# A nanobody against a mitochondrial pentatricopeptide repeat protein

Target, a mitochondrial pentatricopeptide repeat-containing protein from Pentapetalae (possibly a single domain): MTLYMPLFKACTTLRSLTRLHAHLTVTGLQKDPLASTKLIESYSQMGSVQTSRLVFDQFPNPDSFMWGVLIKCYVWNGLFEEAISVYQNMLERLAELNQFVFPSVLRACSAINDLRMGKKVHAMIVKSGFESDP

Starting nanobody: QVQLQESGGGLVQAGGSLRLSCAASGTVSSIVETGWYRQAPGKERELVAGILVTGFALYADSVKSRFTISRDNAKNTVYLQMNSLKPEDTAVYYCAAGARGGRYRLYWGQGTQVTVSS

The site is mostly helical, with a loop at the target's Gly47 and Ser48. The nanobody's CDR1 and framework meet target residues Ser48 to Leu54, CDR2 covers the target's Leu14, Thr18 and His21, and CDR3 reaches its Asn77 and Leu79. Numbering is sequential along each chain and follows no antibody scheme.

All structures and effects on binding are computed, and none has been tested experimentally.

## 1. Thr54→Ala + Gly98→Asp

This design ranks far below the start, with no reliable binding pose. The nanobody's Thr54 only brushes the target's Leu14, Arg15 and Thr18, as Gly98 does the target's Gln50. Such light contacts do not explain the loss, though replacing glycine may restrict the shape of CDR3.

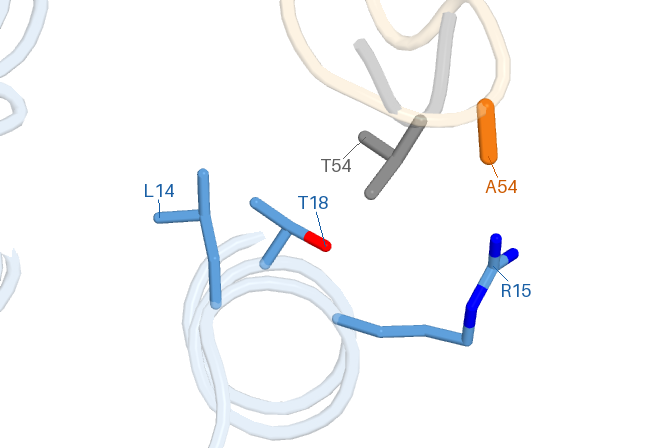
Thr54→Ala beside the target's Leu14, Arg15 and Thr18, with the old side chain gray, the new one orange and target residues blue. Here and below, any dashes link polar atoms that lie close in one sampled model; the description keeps to bonds found in a majority of the models.

## 2. Leu52→Phe + Leu58→Ala

The pair is predicted to be harmless, ranking about level with the start, but the nanobody docks differently. Its Leu52 originally rests on the target's Leu14 and Thr51, and Leu58 on the target's His21 and Leu54. Phe52 instead finds a largely hydrophobic patch including the target's Tyr4, Leu7, Leu20 and Leu24, while Ala58 meets Leu7. The start remains the best design so far.

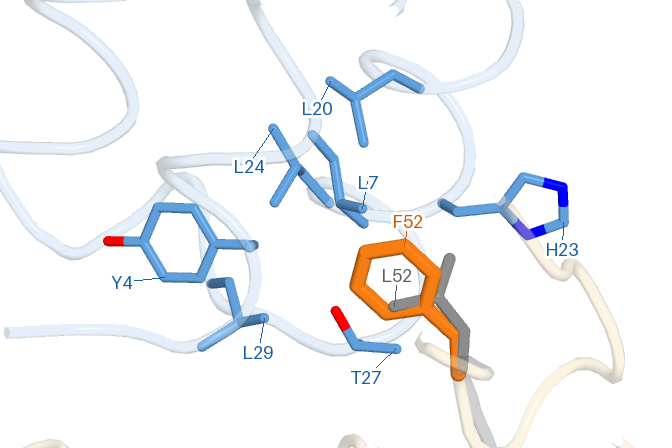
Leu52→Phe, with the old binder overlaid on the new pose, near the target's Tyr4, Leu7, Leu20 and Leu24.

## 3. Thr34→Ser + Tyr59→Thr

These changes are predicted to be very harmful, leaving the pose uncertain. The nanobody's Thr34 hardly meets the target's Gln50, and Tyr59 hydrogen-bonds to the target's Gln58 through its backbone, which threonine also has. The contacts offer no clear cause.

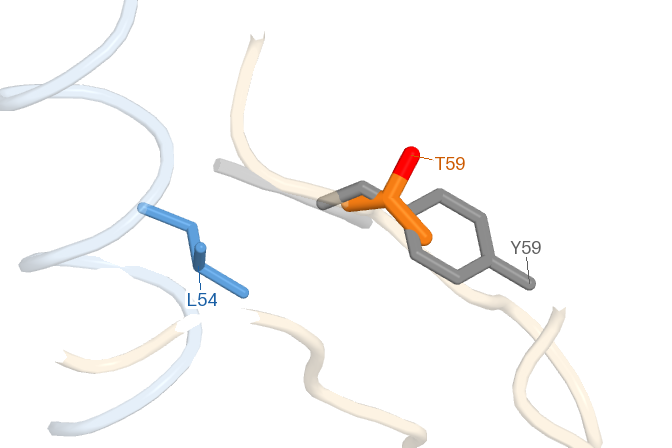
Tyr59→Thr near the target's Leu54.

## 4. Glu33→Leu + Tyr104→Gln

The result is a poorer predicted binder, without a dependable pose. The nanobody's Glu33 hydrogen-bonds to the target's backbone at Val49, Gln50 and Thr51, and to the Thr51 side chain; leucine's side chain cannot. Glutamine also removes the ring that Tyr104 lays against the target's Gly47, Val49, Asn77 and Leu79. Either loss could matter.

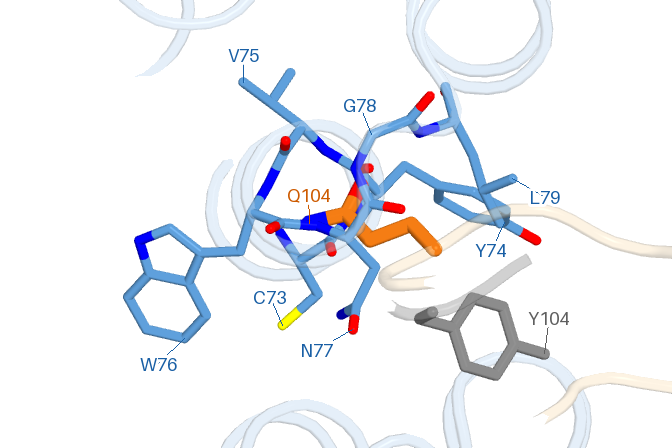
Tyr104→Gln, overlaid on the earlier pose, near the target's Trp76, Asn77 and Leu79.

## 5. Val28→Thr + Phe56→Tyr

This design ranks higher and becomes the best design so far. The nanobody's position 28 has no lasting target contact with either residue. Tyr56 lies against the target's Thr18 and His21 just as phenylalanine does. Its hydroxyl may suit these polar neighbors, but no new hydrogen bond appears, and neither change is tested alone.

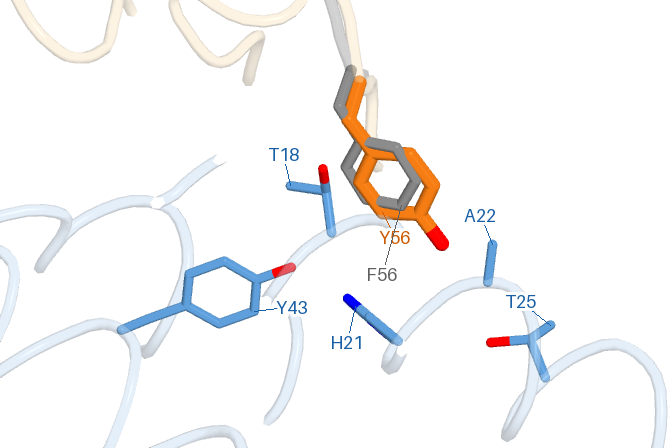
Phe56→Tyr among the target's Thr18, His21, Ala22, Thr25 and Tyr43.

## 6. Glu33→Arg + Gly35→Gln

Together these are predicted to destabilize the complex severely, and no convincing pose emerges. Arginine puts a long, positive hydrogen-bond donor where the nanobody's Glu33 offers acceptors to the target's Val49 to Thr51. Glutamine adds bulk where Gly35 grazes the target's Gln50, which may cause crowding.

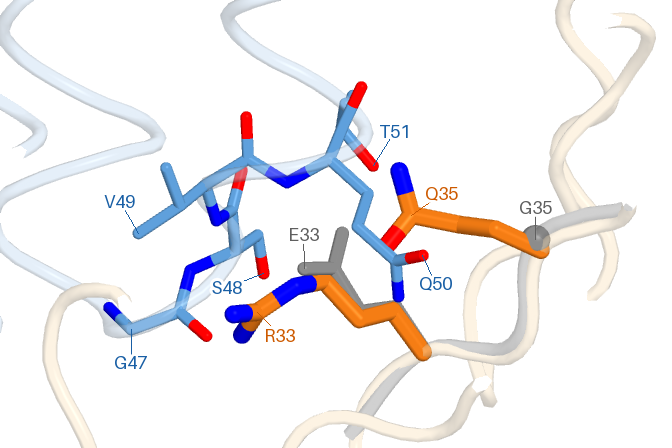
Glu33→Arg + Gly35→Gln, overlaid on the earlier pose, beside the target's Gly47 to Thr51.

## 7. Glu33→Tyr + Gly35→Asp

This is a far poorer predicted binder, also lacking a settled pose. Tyrosine's single hydroxyl probably cannot reproduce the hydrogen bonds of the nanobody's Glu33. An acid at position 35, near the target's Gln50, does not rescue the design and may itself intrude.

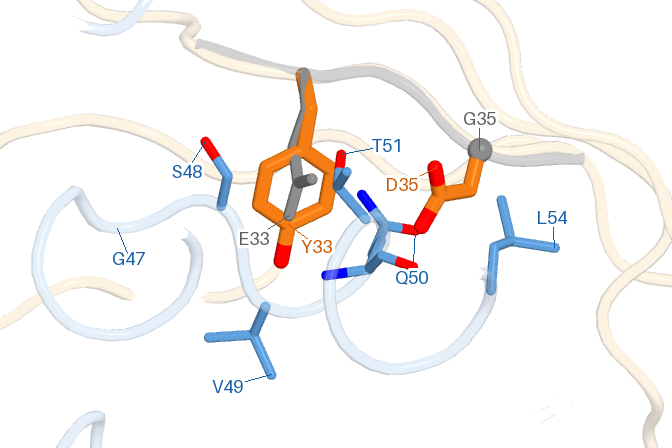
Glu33→Tyr + Gly35→Asp, overlaid on the earlier pose, near the target's Gly47 to Thr51 and Leu54.

## 8. Tyr59→Gln + Ala97→Tyr

The design ranks far lower and cannot be placed confidently on the target. Glutamine could in principle keep the backbone bond from the nanobody's position 59 to the target's Gln58. Ala97 only skims the target's Gln50, and a tyrosine ring there might fit badly, but the cause is unresolved.

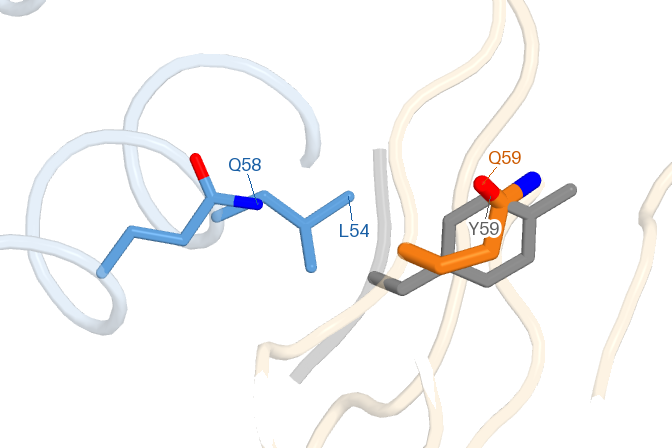
Tyr59→Gln beside the target's Leu54 and Gln58.

## 9. Ala97→Leu + Tyr104→Arg

This pair is predicted to be very helpful, and both changes join those of design 5. The nanobody's Leu97 still only skims the target's Gln50, while Arg104 gives up the tyrosine's packing and holds no stable target contact.

The gains lie elsewhere: the nanobody's Arg105 now packs against and hydrogen-bonds to the target's Asn77, and Glu33 adds a hydrogen bond to the target's Gln50. CDR3 may have settled into a better arrangement. Since Tyr104 is dispensable here, losing Glu33 looks the likelier problem in design 4.

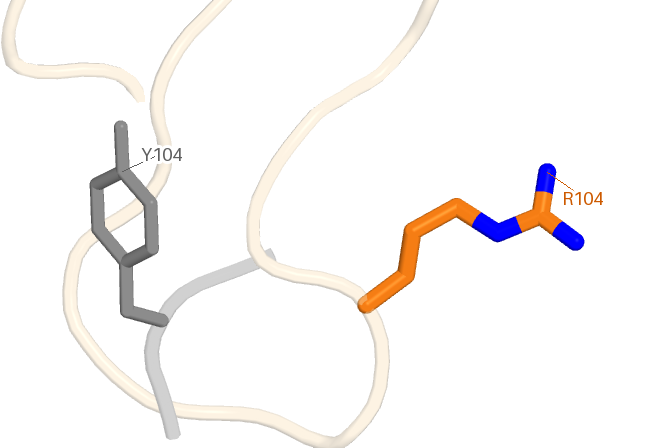
Tyr104→Arg, with the old binder overlaid on the new pose and no target residue near enough to draw.

## 10. Leu52→His + Tyr59→Gln

Against design 9, these changes are predicted to be strongly harmful, and the pose becomes unreliable. The nanobody's Leu52 nestles against the target's Leu14, Tyr43 and Thr51, where a polar histidine may fit poorly. However, Gln59, which again replaces the residue bonded to the target's Gln58, also features in design 8 and could share the blame.

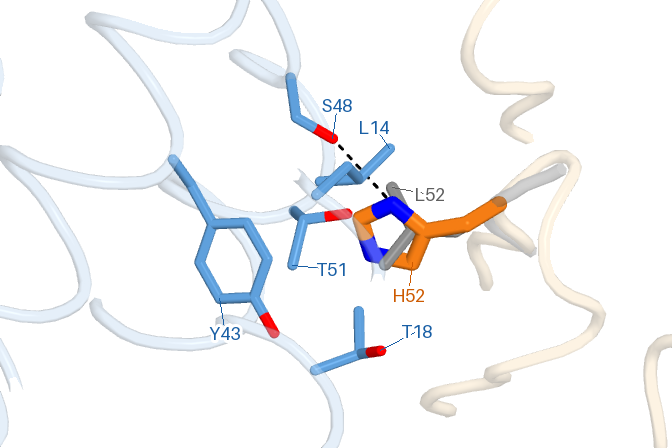
Leu52→His among the target's Leu14, Thr18, Tyr43, Ser48 and Thr51.

## 11. Tyr56→Phe + Ala96→Gly

The combination ranks much lower, with no well-defined pose. Phenylalanine removes the hydroxyl from the nanobody's Tyr56, which rests on the target's Thr18, His21 and Ala22, yet the start docks with Phe56. That casts some suspicion on Gly96, whose flexibility could loosen the backbone hydrogen bond Ala96 makes to the target's Gln50.

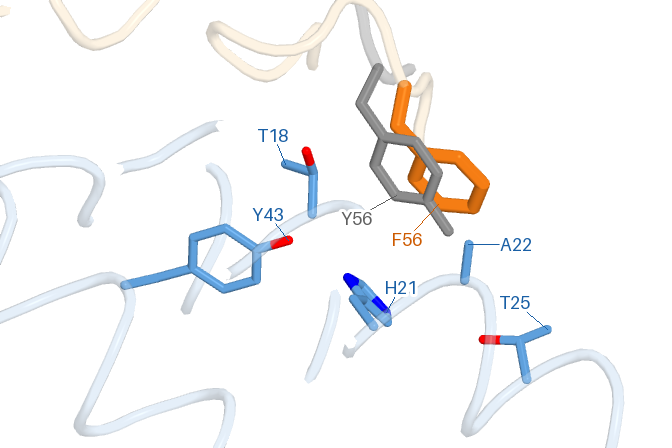
Tyr56→Phe, overlaid on the earlier pose, near the target's Thr18, His21 and Ala22.

## 12. Gly50→His + Ala99→Gly

A much poorer predicted binder results, its placement uncertain. The nanobody's Gly50 lightly touches the target's Leu54, and Ala99 the target's Gly47. Histidine may need more room than position 50 offers, and glycine may make CDR3 too mobile.

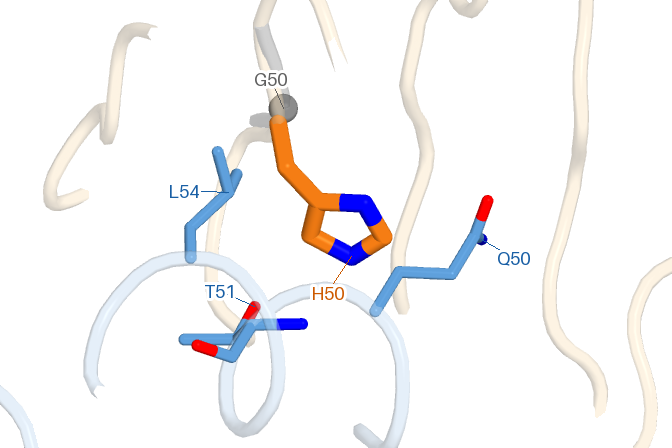
Gly50→His, overlaid on the earlier pose, beside the target's Gln50, Thr51 and Leu54.

## 13. Val32→Thr + Tyr59→Val

These changes are predicted to stabilize the complex, and both are carried forward. The nanobody's Val32 packs against the target's Leu14; threonine, similar in shape but bearing a hydroxyl, instead hydrogen-bonds to the target's Gly47 backbone and Ser48. This plausibly explains the gain, though it is not isolated. Val59 keeps the backbone bond to the target's Gln58, so that contact needs no aromatic ring.

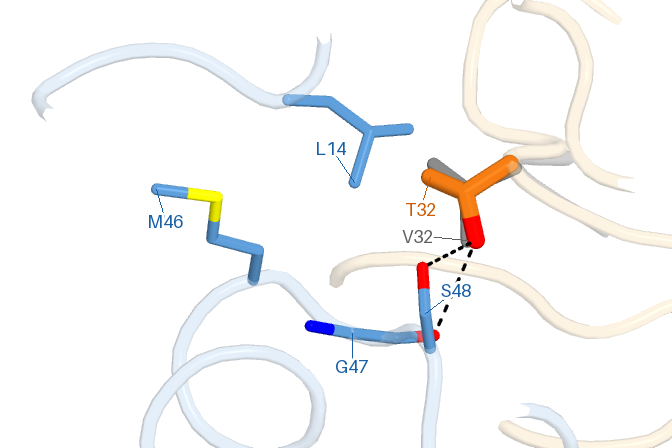
Val32→Thr near the target's Leu14, Met46, Gly47 and Ser48.

## 14. Gly50→Leu + Leu58→Asn

This design ranks far below design 13 and docks differently. The nanobody's Leu50 lands on the target's Leu3, Tyr4 and Leu7. Asn58 gives up leucine's packing on the target's His21 and Leu54 and merely brushes its Leu7 and Ala10. Added bulk at position 50, lost hydrophobic surface at 58, or both may disfavor the earlier pose.

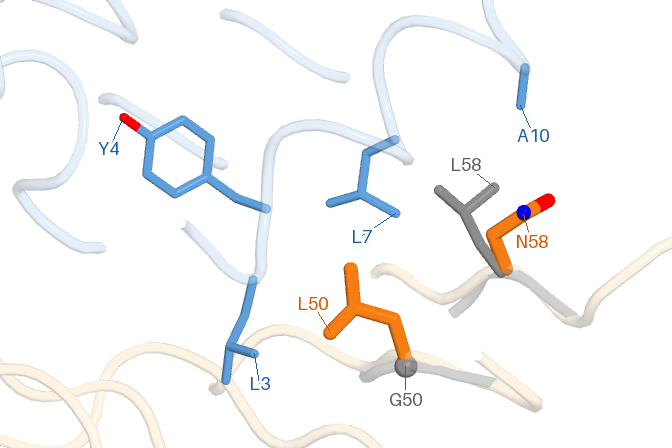
Gly50→Leu + Leu58→Asn, with the old binder overlaid on the new pose, near the target's Leu3, Tyr4, Leu7 and Ala10.

## 15. Glu33→Asn + Arg105→Leu

The pair is predicted to destabilize the complex greatly, leaving no trustworthy pose. Shorter and uncharged, asparagine probably cannot match the bonds from the nanobody's Glu33 to the target's Val49 to Thr51. Leucine's side chain cannot replace the hydrogen bond between Arg105 and the target's Asn77.

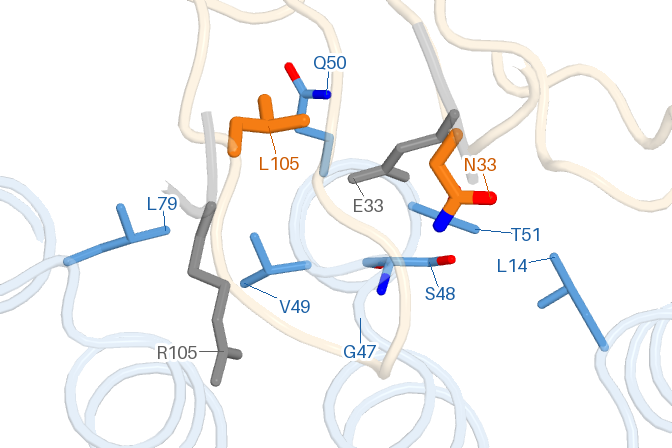
Glu33→Asn + Arg105→Leu, overlaid on the earlier pose, near the target's Gly47 to Thr51 and Leu79.

## The final design and what the target favors

Design 13 is the best overall, a far better predicted binder than the start, with a confidently modeled interface. It carries Val28→Thr + Val32→Thr + Phe56→Tyr + Tyr59→Val + Ala97→Leu + Tyr104→Arg.

Final nanobody: QVQLQESGGGLVQAGGSLRLSCAASGTTSSITETGWYRQAPGKERELVAGILVTGYALVADSVKSRFTISRDNAKNTVYLQMNSLKPEDTAVYYCALGARGGRRRLYWGQGTQVTVSS

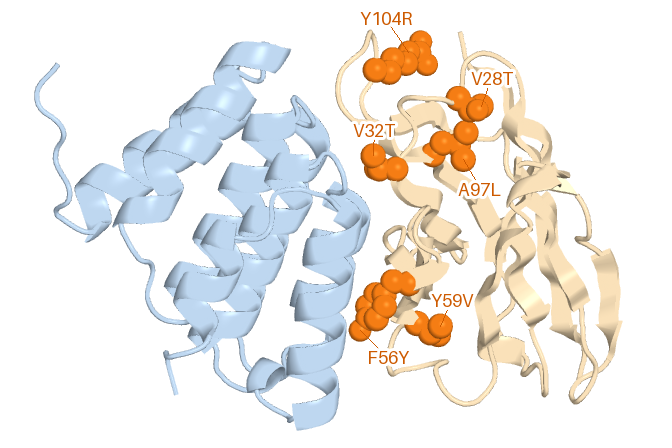
The final complex, with the target pale blue, the nanobody pale orange and side chains that differ from the start as orange spheres.

The predictions favor a polar core around the target's Gly47 to Thr51. The nanobody supplies a small hydroxyl at Thr32, a carboxylate at Glu33, and hydrogen bonds to the target's Gln50 from Tyr37 and the Ala96 backbone.

Around this core, they favor leucines at nanobody positions 47, 52, 58 and 106, covering the target's Leu14, His21, Leu54 and Leu79, and an aromatic ring at 56 against the target's Thr18 and His21. In CDR3, Arg100 packs on the target's Met46 and Gly47 and Arg105 bonds to its Asn77, while position 104 need not touch the target.

The predictions argue against replacing the nanobody's Glu33, enlarging Gly35 or Gly50, putting polar residues at 52 or 58, or introducing glycine at 96 or 99. Each warning rests on paired changes, and the most often repeated is to keep Glu33.